# Exploring mutations in a minibinder against ferredoxin

The target is ferredoxin from Hyphomicrobiales.

Target sequence: MAKFTLETRDGARQDIAGKNGVSLMKLIRRAGVEELVAQCGGSCACATCHVYLTLPQGIEMASSGPGESRMLATASHRKFNSRLACQIRFDDILDGMEIRIAPEDATGF

Starting binder sequence: NNLELKGVEIFSDKIIFILKDKKYIYRVTFLYDEKGRLMEIIVIKDARTRRFLGFLIFENGRLIEAEFVQ

Structure prediction before any mutation:
């Protein structure tokens, strides 16, 4: 069964079962992780689903689209592996990937 | 409707303002993109519930994109 590992801000880790075609944002929210706010429903507009993504060895993913990249540019804690969880659809090829929820926005927004 | 400055964060590549009135809280980001265009990105939340309501994007002072939750 394909799954990914989520690390919350306090360092706690849990495995979440993947569902092909479902966004990581929805899978994380459905697992009861309220720390990922994700209020914009995947419109790529709010950066509240900001995560750090570590892909399984040898796996590649398409780079961020311009809308996602623009929103990530506004983020307080952007890193080289920043993504918006609403923009990533789970697929079995992503089995074993790791997701860490980014720190809260430095502005408190 | 009184617009109140709630915060400012300055980075090497962007400036972020947090503004609030009675109805809304705004996160306003100014940055230059890789082509040197001045971008202003405004995210709007309900001031009471903090629910995301929408965003506006300006490029060189011109509104180029807007979206609001239905």

All structures here are computed, and every effect on binding is a prediction that has not been tested by experiment.

## I25F/K45F

What happens when I25F/K45F puts phenylalanines on binder strands 3 and 4?

The modelled interaction gets weaker, so the starting design remains the current lead. Both original side chains touch target F109, and K45 also hydrogen-bonds to its backbone. F25 loses contact, while F45 meets target C46 and F109 but cannot donate that bond, which may contribute to the loss.

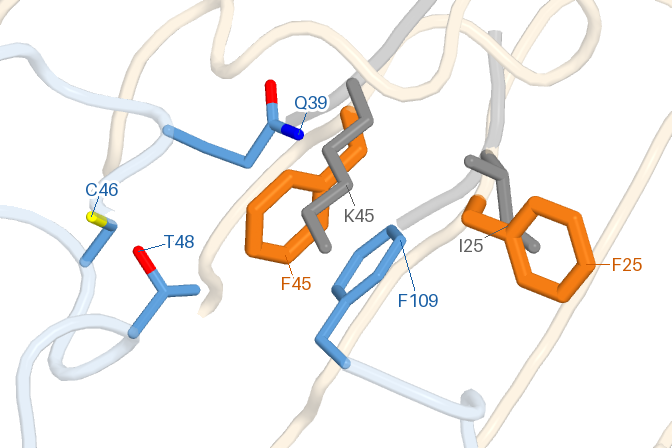
I25F/K45F near target Q39, C46 and F109, with old side chains gray, new ones orange and target residues blue. These views use one predicted model apiece and draw its polar contacts as dashes; only those that persist from model to model count as bonds in the text.

## I25K/V43A

How does I25K/V43A, on the same two strands, fare?

It comes out behind in the prediction. Binder I25 and V43 both rest against target F109. The variant binds in a different pose, with K25 off the target and A43 beside target A73. A charged chain and a lone methyl probably offer the F109 ring too little nonpolar surface.

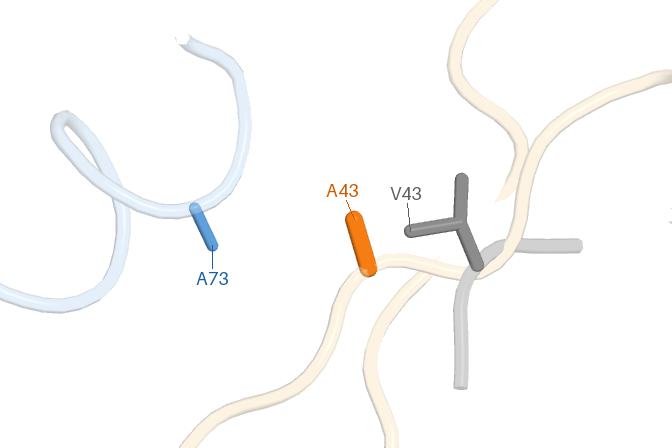
V43A near target A73, with the old binder laid onto the new pose.

## F11N/I41D

What follows when F11N/I41D makes sites on strands 1 and 4 polar?

The predicted loss is large. In the current lead, F11 touches target S76, and I41 lies against target R70, M71 and T74. The variant cannot be placed reliably. One possible cause is the cost of stripping water from an aspartate at a formerly hydrophobic contact.

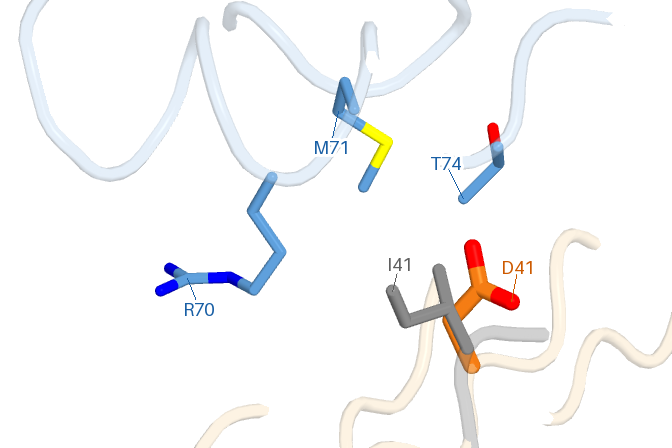
I41D overlaid on the earlier pose, near target R70, M71 and T74.

## R27E/K45Y

What does R27E/K45Y do by replacing positive charges on strands 3 and 4?

It is predicted to weaken binding. Binder R27 hydrogen-bonds to target T74 and forms a salt bridge with target D105; E27 instead brings a negative charge near that aspartate, probably repelling it. Binder Y45 touches target Q39 and F109 but lacks the lysine's bond to the F109 backbone.

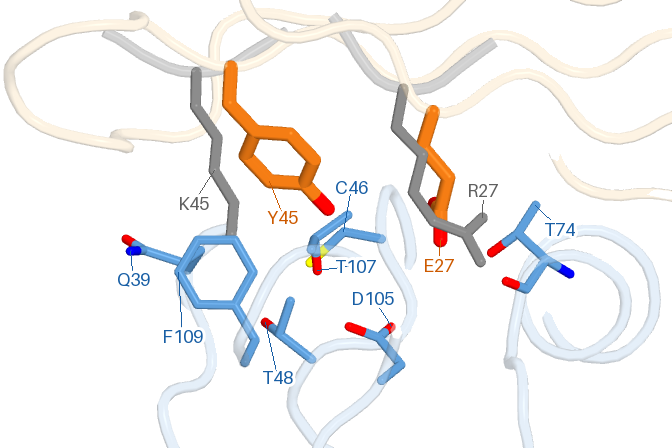
R27E/K45Y with target Q39, T74, D105 and F109.

## K45F/R51N

How does K45F/R51N, pairing a strand mutation with a loop mutation, compare?

The result is a predicted loss. Binder F45 touches target Q39 and F109 without the backbone hydrogen bond, and N51 gives up a glancing contact with Q39. Binder I18 and V43 also lose target F109, suggesting a looser fit around that ring.

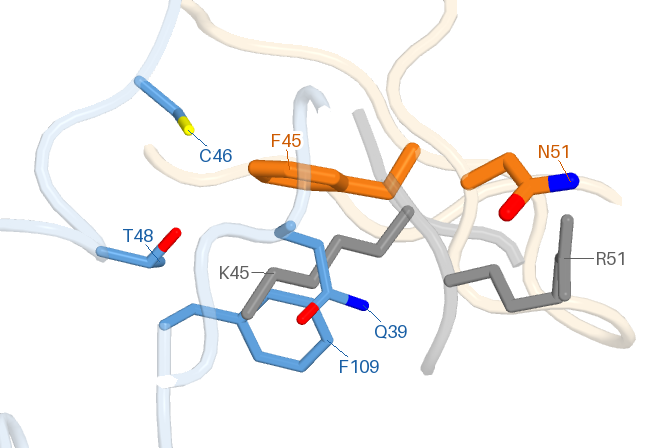
K45F/R51N beside target Q39, C46 and F109.

## R27I/F52W

What is the effect of R27I/F52W, in strand 3 and a loop?

The modelled interaction weakens. Binder I27 only grazes target T74, losing arginine's hydrogen bonds and its salt bridge to target D105. Binder W52 retains target A45 and C46 and bonds to Q39 through its own backbone, but loses C40. The pose shifts, and either mutation could be responsible.

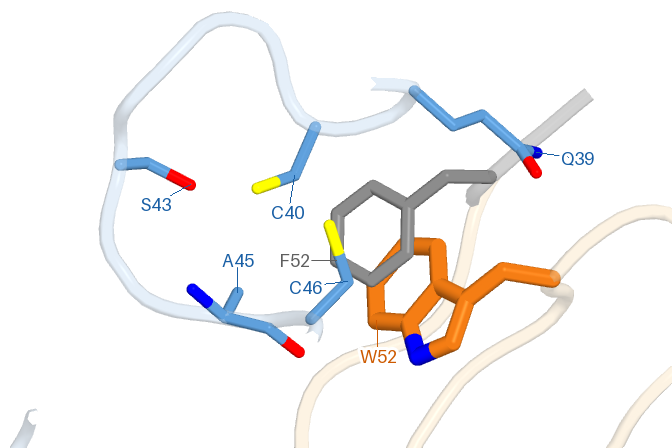
F52W among target Q39, C40, A45 and C46.

## I57W

What does I57W do by itself on strand 5?

It is predicted to weaken binding greatly. Binder I57 lies against target R70, and with tryptophan there, no dependable binding arrangement emerges. The broad, rigid indole may not fit a space that suits isoleucine.

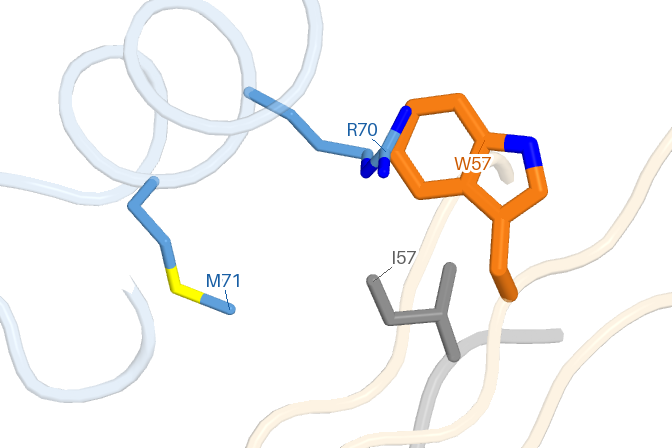
I57W overlaid on the earlier pose, near target R70 and M71.

## F55R/E67K

How does adding positive charge to strands 5 and 6 with F55R/E67K turn out?

This variant comes out behind in the prediction. Binder F55 covers target A45 and M71, whereas R55, in a different pose, sits against the like-charged target R70. Binder K67 loses glutamate's faint contact with target S43. Lost packing and repulsion are plausible causes.

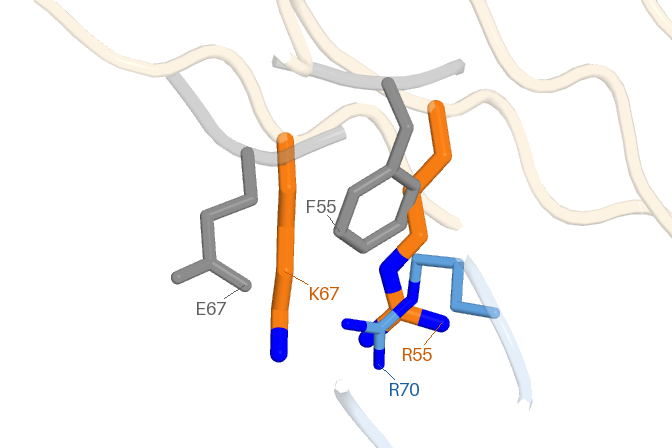
F55R/E67K near target R70, with the old binder laid onto the new pose.

## T29Y/K45F

What comes of placing rings on strands 3 and 4 with T29Y/K45F?

A large predicted loss follows. Binder T29 normally touches target T74, while K45 bonds to the backbone of target F109. Tyrosine may crowd the first site, and phenylalanine cannot supply the bond, but the variant's placement is too uncertain to show its contacts.

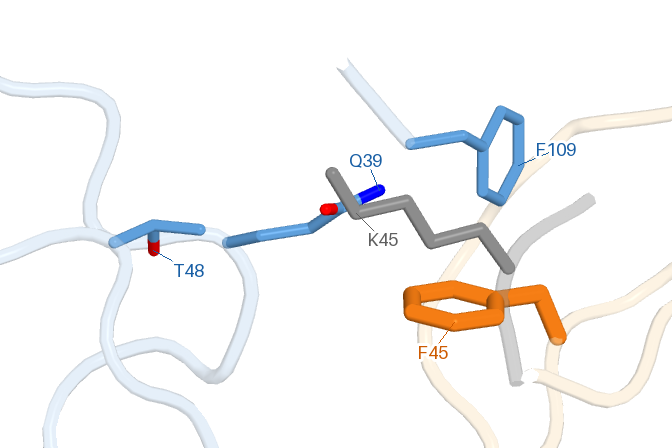
K45F with target Q39, T48 and F109.

## M39W/I57Y

How does the binder respond to M39W/I57Y on strands 4 and 5?

The modelled interaction gets much weaker. In the current lead, M39 brushes target R70 and I57 rests against it. The variant has no trustworthy pose. Together with I57W, this suggests that large rings suit binder position 57 poorly, though M39W may contribute.

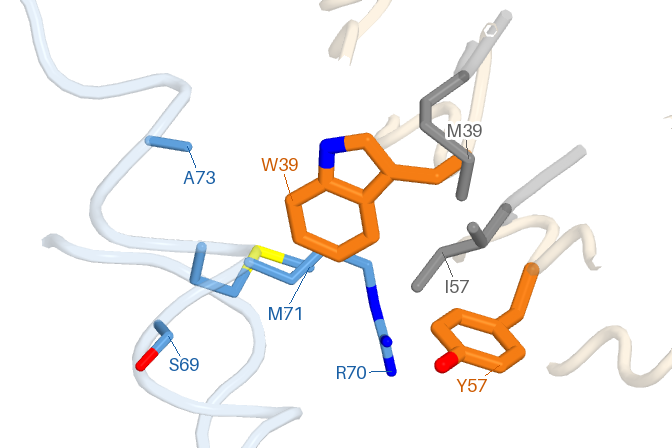
M39W/I57Y overlaid on the earlier pose, near target S69, R70, M71 and A73.

## L31S/K45V

What if L31S/K45V shortens side chains on strands 3 and 4?

Binding is predicted to weaken. Binder S31 loses leucine's contact with target A73. Binder V45 still touches target F109, but its hydrocarbon side chain cannot hydrogen-bond to the backbone. Either loss could matter.

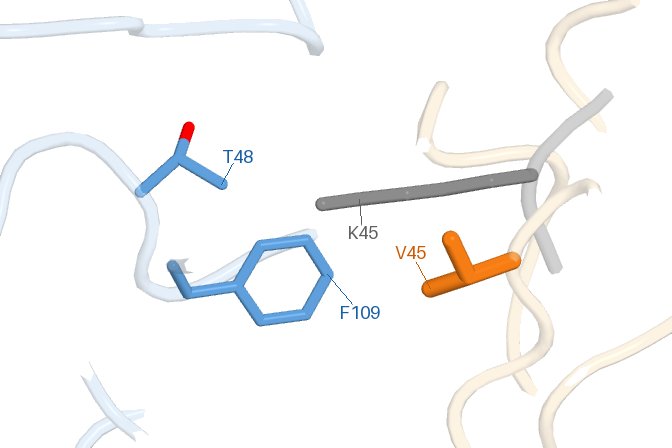
K45V beside target T48 and F109.

## F17I

Does F17I, on strand 2, change the prediction?

It brings a predicted gain and joins the current lead. Neither phenylalanine nor isoleucine makes lasting contact with the target here, so the contacts do not explain the result. Isoleucine's preference for β-strands might help the binder hold its shape.

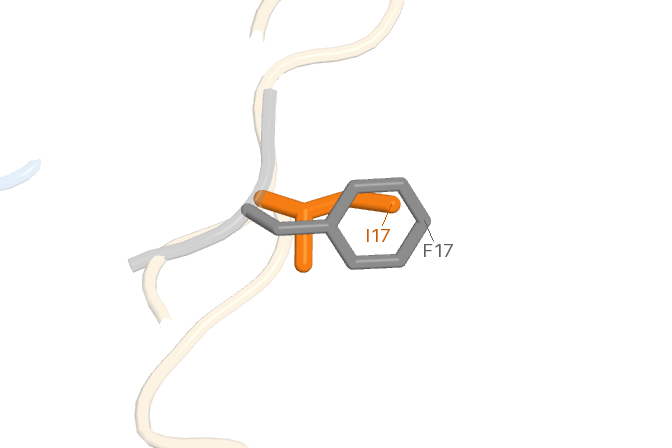
F17I, with no target residue close enough to be drawn.

## L31H/F52L

Where does L31H/F52L, in strand 3 and a loop, leave the design?

It falls far behind the current lead in the prediction. Binder H31 still touches target A73, and L52 keeps target Q39, C40 and C46 while losing A45. Binder R27 even gains a hydrogen bond to target S76. These modest changes do not readily explain so large a drop.

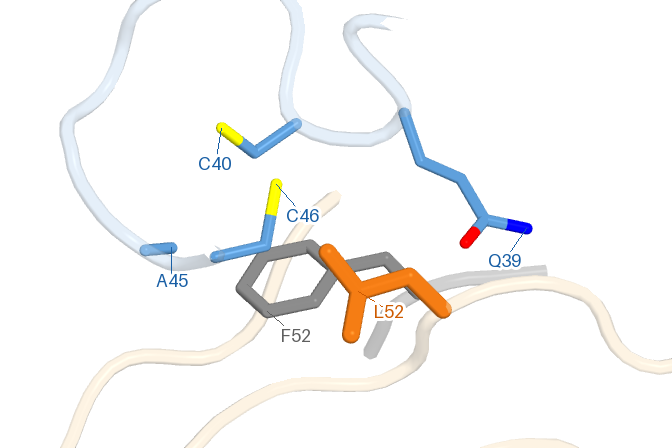
F52L with target Q39, C40, A45 and C46.

## E9R/L31F/Y32R/I41V

What is the combined effect of E9R/L31F/Y32R/I41V across strands 1, 3 and 4?

The modelled interaction gets stronger, and all four mutations carry forward. Binder R9 keeps contact with target T107 and donates a hydrogen bond to the backbone of target A106, which glutamate's carboxylate cannot do. Binder F31 retains target A73, V41 keeps target M71 and T74 but releases R70, and position 32 stays off the interface. The new bond may help, but no mutation can be credited alone.

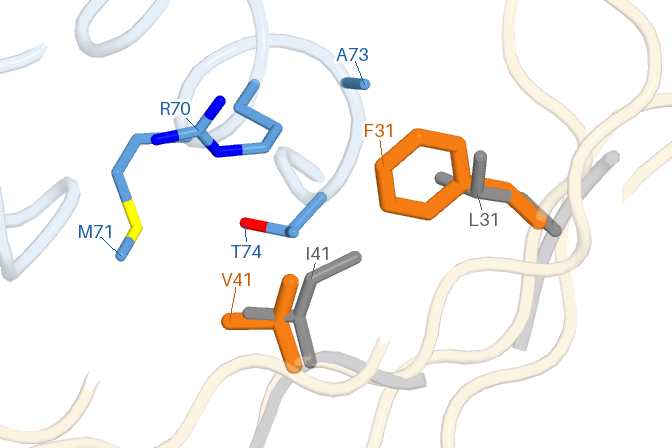
L31F/I41V near target R70, M71, A73 and T74.

## I25F

What does I25F on strand 3 do without a partner?

The prediction is essentially unchanged, and the current lead keeps I25. Either side chain touches target F109, so the ring appears to replace one hydrophobic contact with a comparable one.

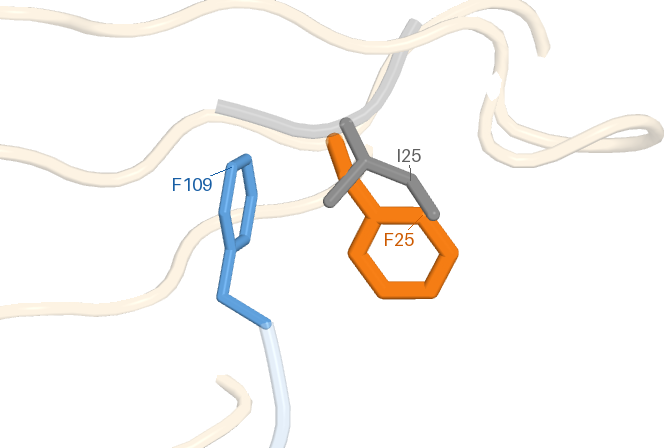
I25F beside target F109.

## I25F/V43F

How does I25F/V43F, with another ring on strand 4, compare?

It is predicted to strengthen binding and becomes the current lead. Binder position 25 stays against target F109. Whereas binder V43 reaches only that residue, F43 also meets target C46, M71 and T74, although binder V41 loses M71. Since I25F alone makes little difference, V43F probably drives the gain by filling space between the proteins.

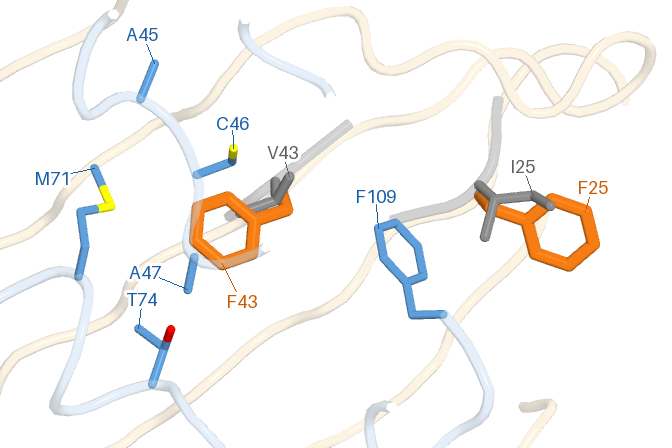
I25F/V43F among target C46, M71, T74 and F109.

## F55H/E67K

What happens on strands 5 and 6 with F55H/E67K?

The variant comes out ahead in the prediction, and both mutations are kept. Binder H55 preserves phenylalanine's contacts with target A45 and M71 and adds a hydrogen bond to the A45 backbone. Unlike E67, binder K67 lies against target S43 and A45, bonding to the S43 backbone. These additions seem to outweigh losing binder E65's salt bridge to target R70 and binder K45's hydrogen bond to target Q39.

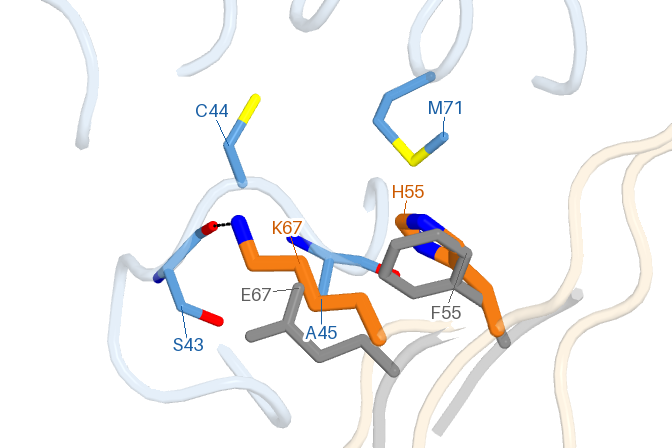
F55H/E67K with target S43, C44, A45 and M71.

## R9K/Y26N/R27E/F43L

How does R9K/Y26N/R27E/F43L, spanning strands 1, 3 and 4, fare?

It suffers a large predicted loss and cannot be positioned reliably. Binder R9 and Y26 only skim the target in the current lead, so the other mutations are likelier causes. R27E reverses the charge facing target D105, and F43L removes the ring that meets target C46, M71, T74 and F109.

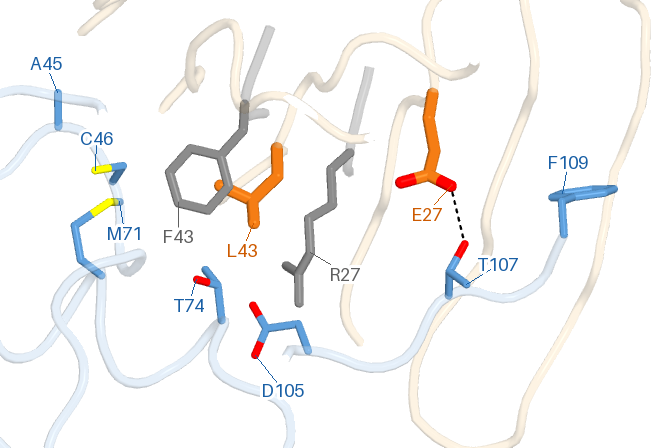
R27E/F43L near target C46, M71, T74, D105 and F109.

## K14S/F43W

What results when K14S/F43W shrinks a side chain on strand 2 and enlarges one on strand 4?

The modelled interaction becomes far weaker, and neither mutation is kept. Binder S14 loses lysine's hydrogen bonds to the backbone of target A73 and A75. Binder W43 keeps target C46 and F109 and adds A47, but loses M71 and T74. A new salt bridge from binder D13 to target R78 apparently fails to compensate.

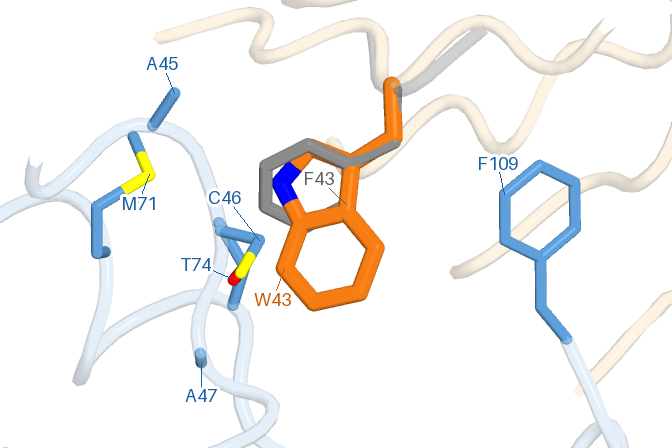
F43W among target C46, A47, M71, T74 and F109.

## The final design and what this target favors

The best design carries E9R/F17I/I25F/L31F/Y32R/I41V/V43F/F55H/E67K. It comes out far ahead of the start in the prediction, with a confidently modelled interface.

Final binder sequence: NNLELKGVRIFSDKIIIILKDKKYFYRVTFFRDEKGRLMEVIFIKDARTRRFLGHLIFENGRLIEAKFVQ

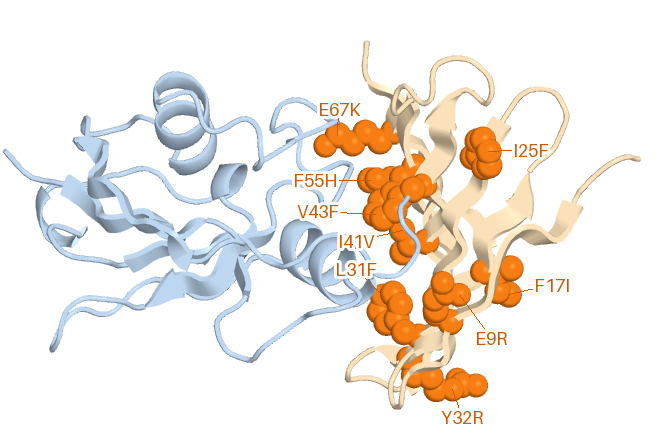
The final complex, with the target pale blue, the binder pale orange and side chains that differ from the start as orange spheres.

The predictions favor a sheet that surrounds target F109 with hydrophobic side chains: isoleucine at binder position 18, isoleucine or phenylalanine at 25, and phenylalanine at 43, which also reaches target C46, M71 and T74. Binder F52 covers target Q39, C40, A45 and C46, while leucine or phenylalanine at binder position 31 meets target A73.

They also favor hydrogen-bond donors facing the target's backbone, supplied by binder K14, R27, K45, H55 and K67, with R27 also pairing with target D105.

The clearest thing to avoid is a large ring at binder position 57. Other cautions rest on combined mutations and are less certain: the predictions disfavor acids at binder positions 27 and 41, tyrosine at 29, arginine at 55, replacing K14, K45 or F52, and making F43 either smaller or larger.